The target was a pyridoxamine 5'-phosphate oxidase N-terminal domain-containing protein from unclassified Chloroflexota.

Target sequence, possibly a single domain of the protein: MPALPCDPAGATLSTAQRRFLVDARRAILATIDDRGWPRPVPICYVLLGEDRPVLWTPIDEKPKRVHDPMHLARIRDISSRPAVAVLVDRWSEDWSELAWLRLHGRARVLPQPAGDVLEALRDKYSQYREHRLEARPIIRIELERVTSWGRLA

Starting minibinder sequence: NKEELKKAEKKFEKYMREIYKYEEEYEEEGKEEISEELLKLIVMAYDMKYEGKILKILDIIEEIIEALKNRDIEKLKKLIKEFEEKVKKLEQ

Structure prediction before any mutation:
């Protein structure tokens, strides 16, 4: 089978890959549930670090005071099965503009964000200045493999 | 003890669901500080589970559940602090 791009030294992002990932506003995070099924959900995120980039996404996406078991599910999935995937894509009816980038990594849930992560989130998403993120869990994803396709830049 | 561990894991998962239910109730009531403490507790408890230390934390989790059922906020806050200190010691 033709090989997908291989990243033998861990995740290193090209300039085009980093720009595509940083510029995008939404990604899909897939975790693995206790039955082995993927659980994809949309996320907001930031990428920090030059030499060893880390992707950060908060667990603060509750819609309005309704029951939302997805917080517990995400914590449970990641804690027991830390392998995750993240997909970012650009759709266009002009197919020469299509692109996607997929990350494979290992995630960990932390009880709260560090201050630099919090500021990066609020710089990228001004709406987070109205959210109580300081004392809420956050997902840290170490990148292990990057695959991309199409017109990234 | 393999049978004891299986029973403890089943209890643990039940307790995490109960704590999360109370977390949602307190958030809906506008008691965000308590909600945030319960989320933190869940994260820390799952870390202990995946380090193989469930049996060392179940007793205090059961006390936390009882305080939640009784709506005893002062006892709950004390127990959460005790849980956090216990987890710190277990990670040393």
């Amino acid at each position: 089978m033709p090989a997908l791009p291989c990243d033998p030294a861990g995740a290193t992002l090209s300039t085009a890959q980093r720009r595509f990932l940083v510029d995008a506003r939404r990604a899909i995070l897939a975790t693995i549930d206790d039955r082995g099924w993927p659980r994809p959900v949309p996320i907001c995120y930031v990428l920090l670090g030059e030499d060893r980039p880390v992707l950060w996404t908060p667990i603060d996406e509750k819609p309005k005071r309704v029951h939302d078991p997805m917080h517990l599910a995400r914590i449970r999935d990641i804690s027991s099965r830390p392998a995750v995937a993240v997909l970012v894509d650009r759709w266009s009816e002009d197919w020469s503009e299509l692109a996607w980038l997929r990350l494979h990594g290992r995630a960990r849930v932390l009880p709260q964000p560090a201050g630099d992560v919090l500021e990066a989130l609020r710089d990228k998403y001004s709406q987070y200045r109205e959210h109580r993120l300081e004392a809420r869990p956050i997902i840290r994803i170490e990148l292990e493999r990057v695959t991309s396709w199409g017109r990234l830049a | 003890n393999k049978e004891e561990l299986k029973k403890a894991e089943k209890k643990f998962e039940k307790y995490m669901r109960e704590i999360y239910k109370y977390e949602e109730e307190y958030e809906e009531e506008g008691k965000e500080e308590i909600s945030e403490e319960l989320l933190k507790l869940i994260v820390m408890a799952y870390d202990m589970k995946y380090e193989g230390k469930i049996l060392k934390i179940l007793d205090i989790i059961e006390e936390i559940i009882e305080a939640l059922k009784n709506r005893d906020i002062e006892k709950l806050k004390k127990l959460i602090k005790e849980f956090e200190e216990k987890v710190k010691k277990l990670e040393q």

All structures were predicted, and every effect on binding was computed from them rather than measured.

Step 1, Y20E+K49R, ranked better than the starting design. On the binder's first helix, Y20 had hydrogen-bonded to the backbone of target D68 and lain against D68, H71 and L72. The glutamate kept the L72 contact and formed a salt bridge with target R76, which probably suited an acidic neighbour. On the second helix, R49 just brushed target S80, where the lysine had made no lasting contact.

The surrounding interface shifted too. Binder R17 settled against target R76 despite their like charges, and binder E23 gained a hydrogen bond to target H71. Binder E24 lost its hydrogen bond to target H67, binder E27 its salt bridge to target R136, and binder E32 its packing against target R132. Neither edit could be credited alone, and the pair became part of the parent, the running best on which each step was built.

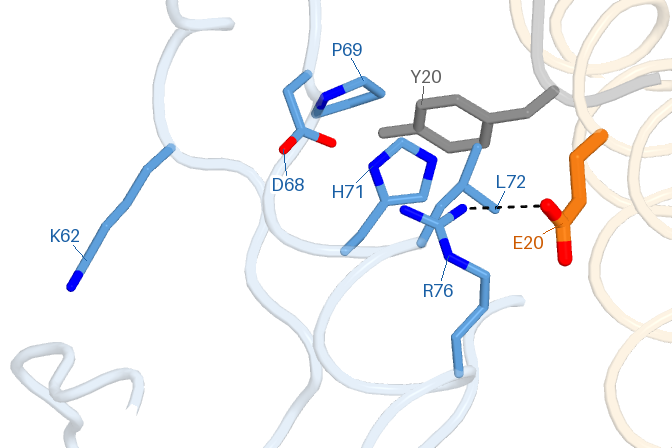
Y20E beside target D68, H71, L72 and R76, with the old side chain gray, the new one orange and the target's residues blue. Each close-up shows one of several predicted models, with close polar atoms joined by dashes; the text goes by what most predictions agree on, which may be fewer bonds.

Step 2, D47H, was predicted to be harmless but no help. D47, on the binder's second helix, had formed a salt bridge with R108 on a target strand. Histidine, which is usually uncharged, only grazed that arginine, so the bridge seemed dispensable in this design. The parent kept D47.

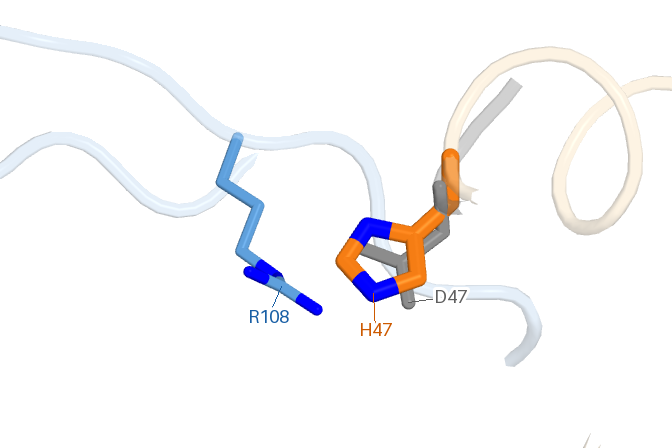
D47H beside target R108.

In step 3, E32D+I42L came out ahead in the prediction. Both positions lay on the binder's second helix. E32 had only skimmed target R132, whereas the shorter aspartate paired with target K64. Binder I42 had made faint contact with target L72 and I75, and the leucine retained just a light touch on L72. The new salt bridge was the most visible change, but the step did not separate the edits. Both were carried forward.

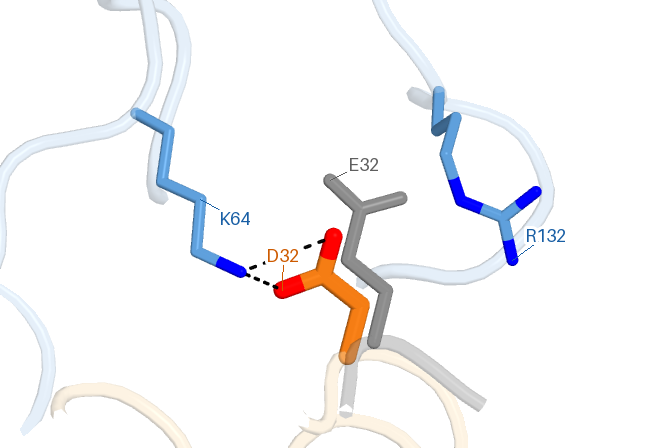
E32D with target K64 and R132.

Step 4 tried D47H on the new parent, and it ranked worse. The salt bridge to target R108 became a hydrogen bond. Losing the charge attraction may have mattered here, although the contacts did not explain why the same edit had been tolerated earlier. The aspartate stayed.

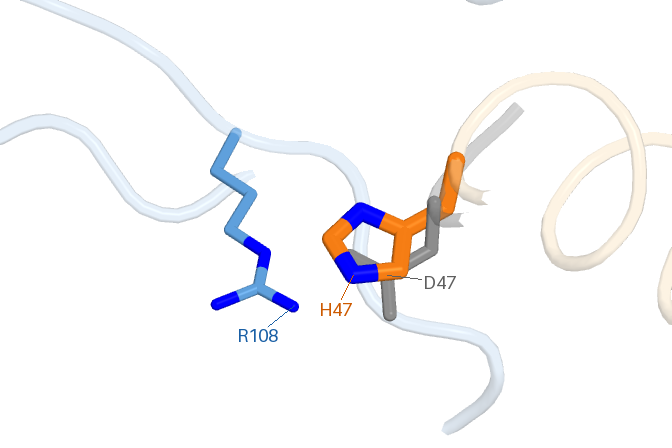
D47H and the target's R108.

Step 5, E28K+Y46F, came out level with the parent. On the first helix, binder E28 had lacked a regular partner, and the lysine rested against target H67. On the second, F46 preserved the tyrosine's contacts with target I75 and S79 and added R76, while binder E13 gained a salt bridge to that same arginine. The tyrosine hydroxyl appeared unnecessary, at least alongside K28. Neither edit was kept.

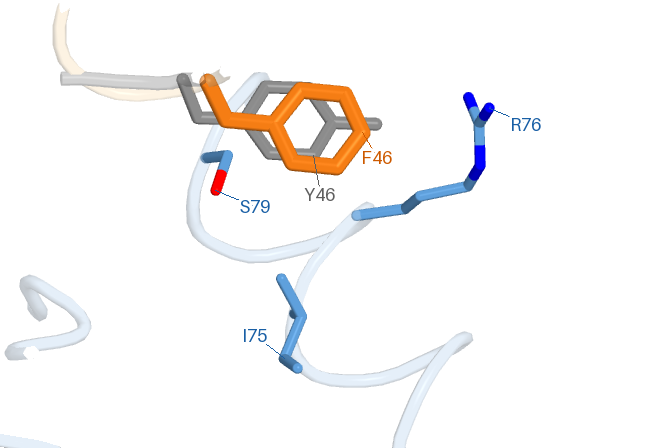
Y46F among target I75, R76 and S79.

V43N, in step 6, was predicted to be very harmful. Binder V43 had sat in the middle of the second helix, nestled into a nonpolar patch formed by target I75, V109, L110, P111 and P137. With asparagine there, the binder could not be placed reliably on the target. A likely reason was that burying an amide costs it hydrogen bonds to water, which these side chains cannot replace. The valine was retained.

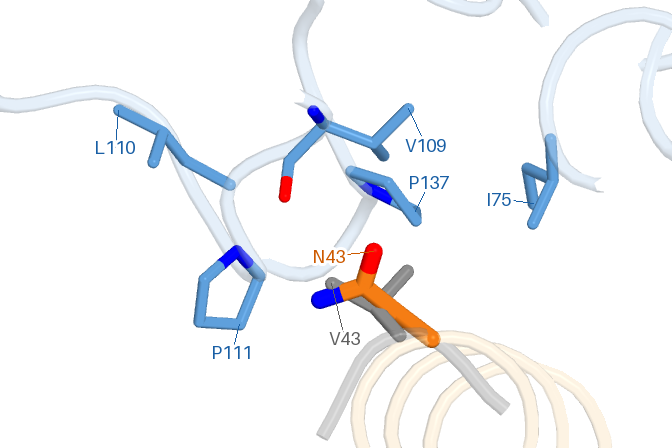
V43N with target I75, V109, L110, P111 and P137.

Step 7, E36R, ranked far worse. From the second helix, binder E36 had formed a salt bridge with target R132 and leaned on A135 and R136 in the same loop. The arginine instead put a positive charge near R132, probably turning attraction into repulsion. Binder D32 also lost its bridge to target K64. New contacts from binder Y50 and E51 to target R108 did not compensate, and the edit was dropped.

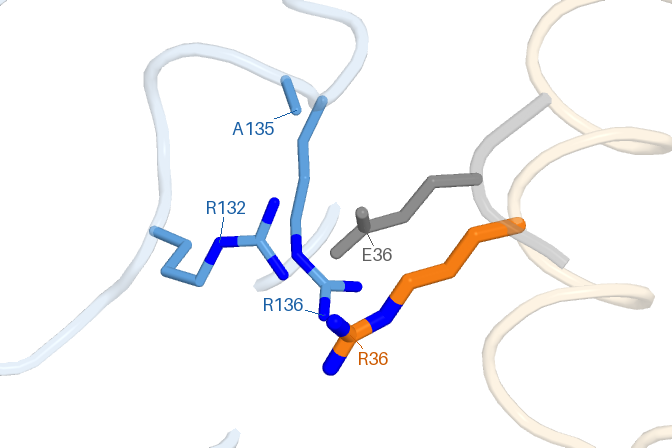
E36R next to target R132, A135 and R136.

Step 8, E20Y+E36W, came out far behind in the prediction. The edits removed the binder acids that had paired with target R76 and R132, and no dependable model of the complex emerged to show new contacts. Tyrosine at position 20 had been compatible with a defined interface at the start, which cast some suspicion on the bulky tryptophan, but their effects could not be separated. The parent kept both glutamates.

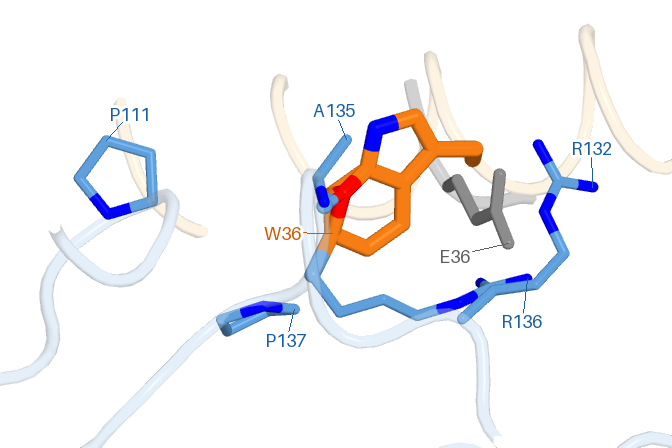
E36W with target P111, R132, A135, R136 and P137.

With D32Q in step 9, the ranking hardly moved. The aspartate's salt bridge to target K64 gave way to glancing contacts with target E61, K64 and R132. This suggested that the bridge contributed little, and weakened it as an explanation for step 3. The parent was unchanged.

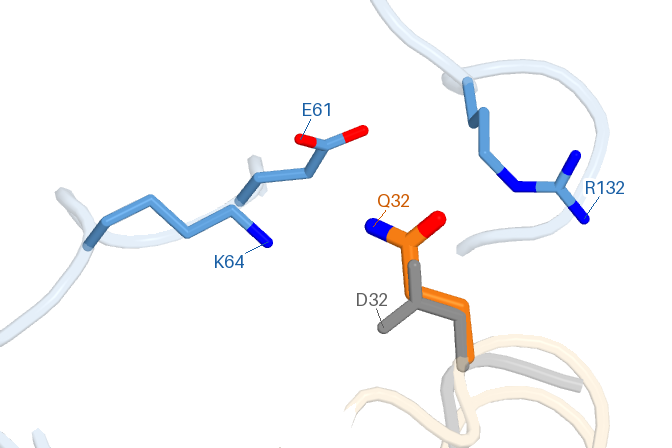
D32Q near target E61, K64 and R132.

Step 10, E27S+Y46W, was predicted to be harmful. Binder E27, on the first helix, had hydrogen-bonded to target H71, while the short serine only grazed target K62. The tryptophan stayed against target S79 but traded I75 for R76. Binder E20 gained packing against target R76, and binder R17 lost a salt bridge to target D34. Either the missing hydrogen bond or a poorer fit of the larger ring could have been responsible. Both edits were discarded.

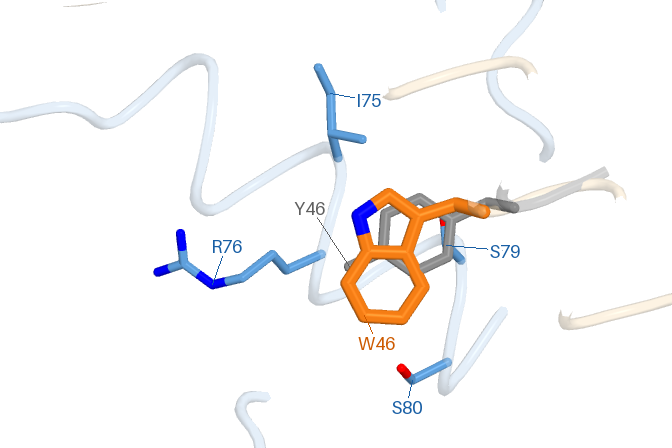
Y46W among target I75, R76, S79 and S80.

In step 11, E28Y+K40Q ranked far worse than the parent. Binder position 28 had no consistent partner before or after. On the second helix, K40 had lightly touched target P111 and Q112, and the glutamine lay against P111 and hydrogen-bonded to the backbones of P111 and A135. Binder D32 lost its bridge to target K64, but that loss had been tolerated in step 9. The contacts did not account for so large a drop, and neither edit was adopted.

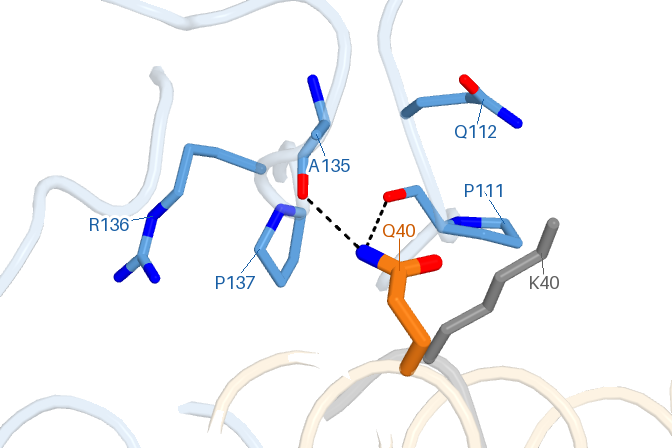
K40Q with target P111, Q112 and A135.

Step 12, E23Q, came out behind in the prediction. Binder E23, on the first helix, had both hydrogen-bonded to target H71 and rested against it. Glutamine kept only the hydrogen bond, and the bridge from binder D32 to target K64 disappeared. Since glutamate and glutamine are nearly the same size, the negative charge may have helped seat this helix beside the histidine. E23 remained.

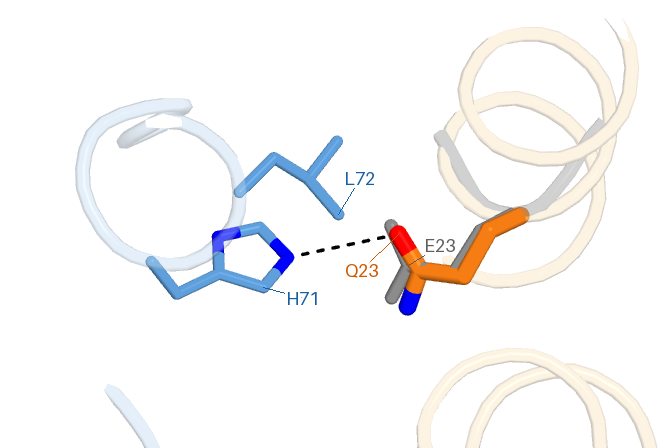
E23Q beside target H71 and L72.

Y50N, in step 13, was predicted to be helpful. Binder Y50, on the second helix, had touched target S79 and S80 in the starting design but had no persistent contact in the parent. Asparagine made a hydrogen bond to the backbone of S79, so a small polar side chain apparently suited this edge of the interface better than an idle ring. The gain came despite binder D32 losing its bridge to target K64. N50 joined the parent.

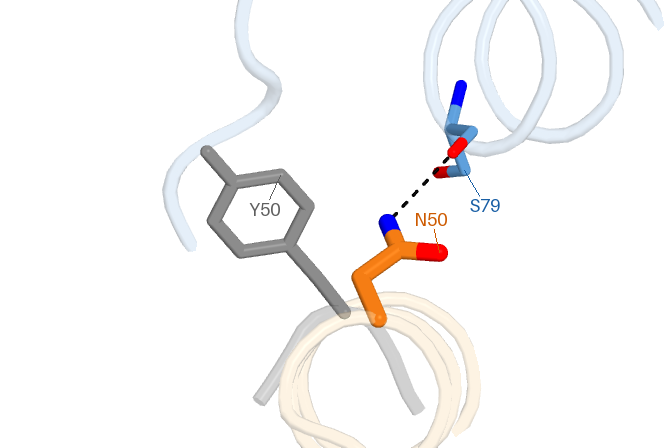
Y50N beside target S79.

Step 14 applied D47H to this parent and ranked about the same. The salt bridge with target R108 vanished, and the histidine found no stable partner. Across the parents tested, histidine was thus either tolerated or unfavorable, suggesting that the value of the bridge depended on the rest of the design. D47 was kept.

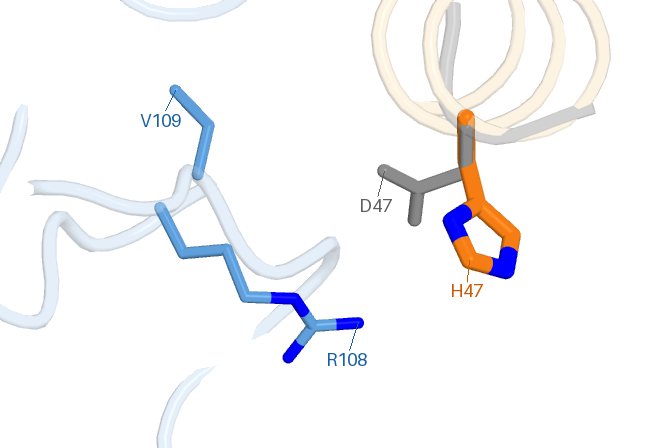
D47H with target R108 and V109.

Step 15, K40Y, was predicted to be harmless, with no gain. The tyrosine lay against target P111, as the lysine had in this parent, while binder V43 lost contact with target I75 and L110. Either an aromatic ring or lysine's hydrocarbon stem could apparently cover the proline. The edit was not carried forward.

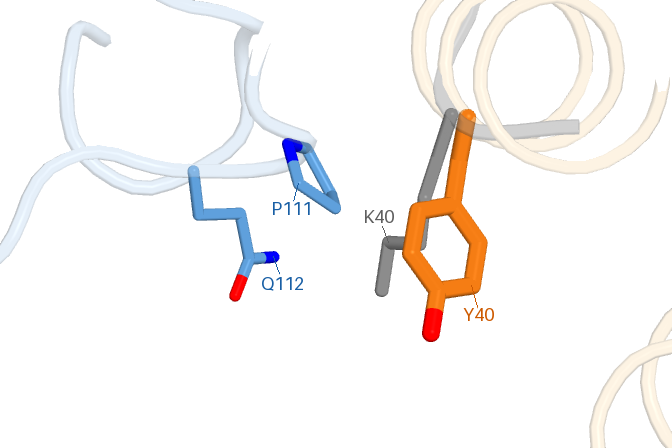
K40Y near target P111 and Q112.

In step 16, E28Q left the prediction essentially where it was. The glutamine hydrogen-bonded to target H67, where the glutamate had held no lasting contact, and binder D32 regained its bridge to target K64. As in step 5, reaching H67 brought no evident benefit, and the parent stayed as it was.

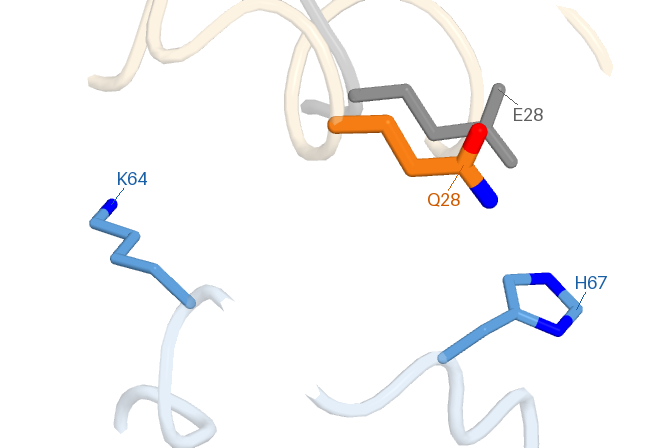
E28Q with target K64 and H67.

Step 17, E36D+R49E, ranked worse. Binder D36 kept the glutamate's salt bridge to target R132 and its contact with A135, and added a bridge to R136. Binder D32 also paired with target R132. Meanwhile, binder R49 had been hydrogen-bonding to target S80, and E49 lost touch with the target. That loss may have outweighed the new bridges, or the shorter acid may have drawn the helix into a less favorable position. The pair was set aside.

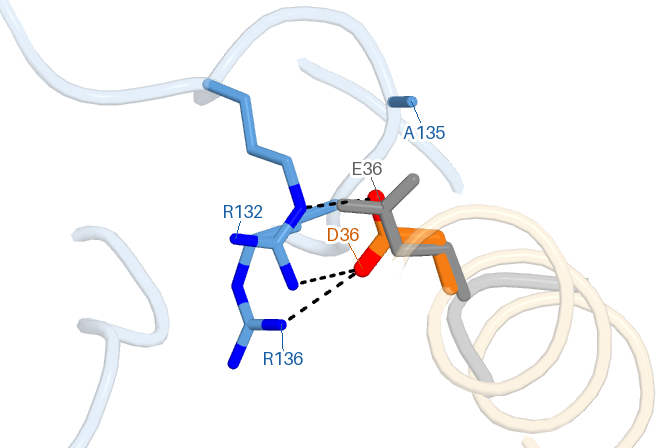
E36D next to target R132, A135 and R136.

Step 18, E20L+E23F, came out far behind in the prediction. Both new side chains lay against target L72, but the salt bridge from binder E20 to target R76 and the hydrogen bond from binder E23 to target H71 were gone. Binder R17 also lost its contacts with target D34 and R76, and a new bridge from binder E27 to target R136 did not offset this. Nonpolar contact with L72 seemed a poor substitute for the first helix's polar interactions. Neither edit was retained.

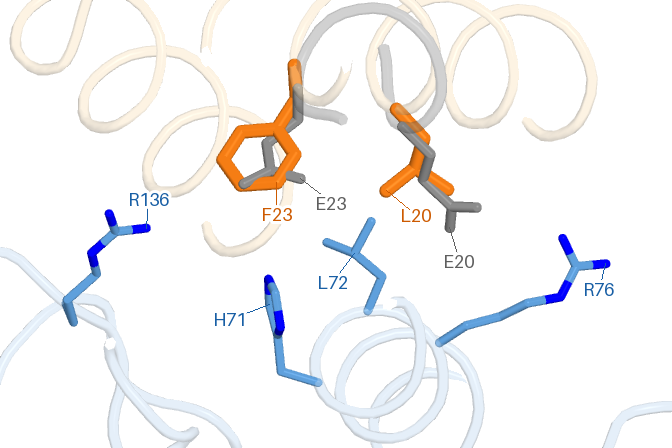
E20L+E23F with target H71, L72, R76 and R136.

The best design overall was the parent established in step 13, carrying Y20E+E32D+I42L+K49R+Y50N. It ranked far better than the starting design, and its interface was predicted with confidence.

Final sequence: NKEELKKAEKKFEKYMREIEKYEEEYEEEGKDEISEELLKLLVMAYDMRNEGKILKILDIIEEIIEALKNRDIEKLKKLIKEFEEKVKKLEQ

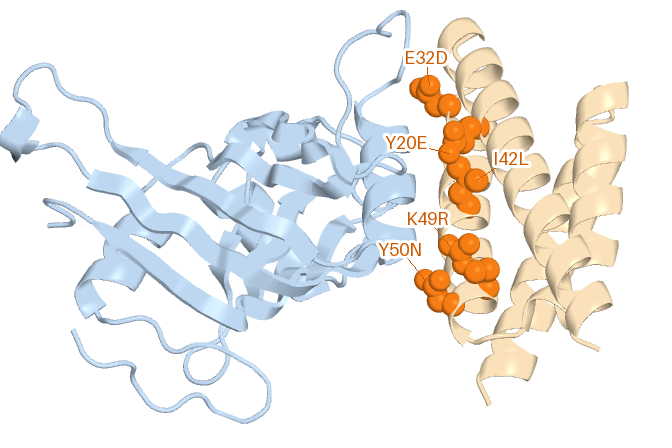
The whole final complex, with the target pale blue, the binder pale orange and the side chains that differ from the start as orange spheres.

The predictions favored a binder with a nonpolar center flanked by acids facing the target's basic residues. At the center, binder V43 filled the patch of target I75, V109, L110, P111 and P137, supported by binder L39 against target H71 and P137 and binder Y46 against target I75 and S79. Phenylalanine at position 46 was tolerated and tryptophan fared worse, though each came with another edit. Around this center, the preferred side chains were glutamates at binder position 20 for target R76, at 23 for target H71 and at 36 for target R132. At the edge, a small hydrogen-bonding asparagine at position 50 was favored beside target S79, with binder R49 reaching target S80. Aspartate at 47, opposite target R108, was the safer choice, while positions 28, 32 and 40 each accepted a substitution without improving.

The clearest things to avoid were a polar side chain such as asparagine at binder position 43 and a positive charge at 36. Neutralizing E23 was also disfavored, as were, strongly, the paired swaps of interface glutamates for hydrophobic or aromatic residues and the unexplained E28Y+K40Q combination. Extra salt bridges and hydrogen bonds at the rim did not reliably improve predicted binding.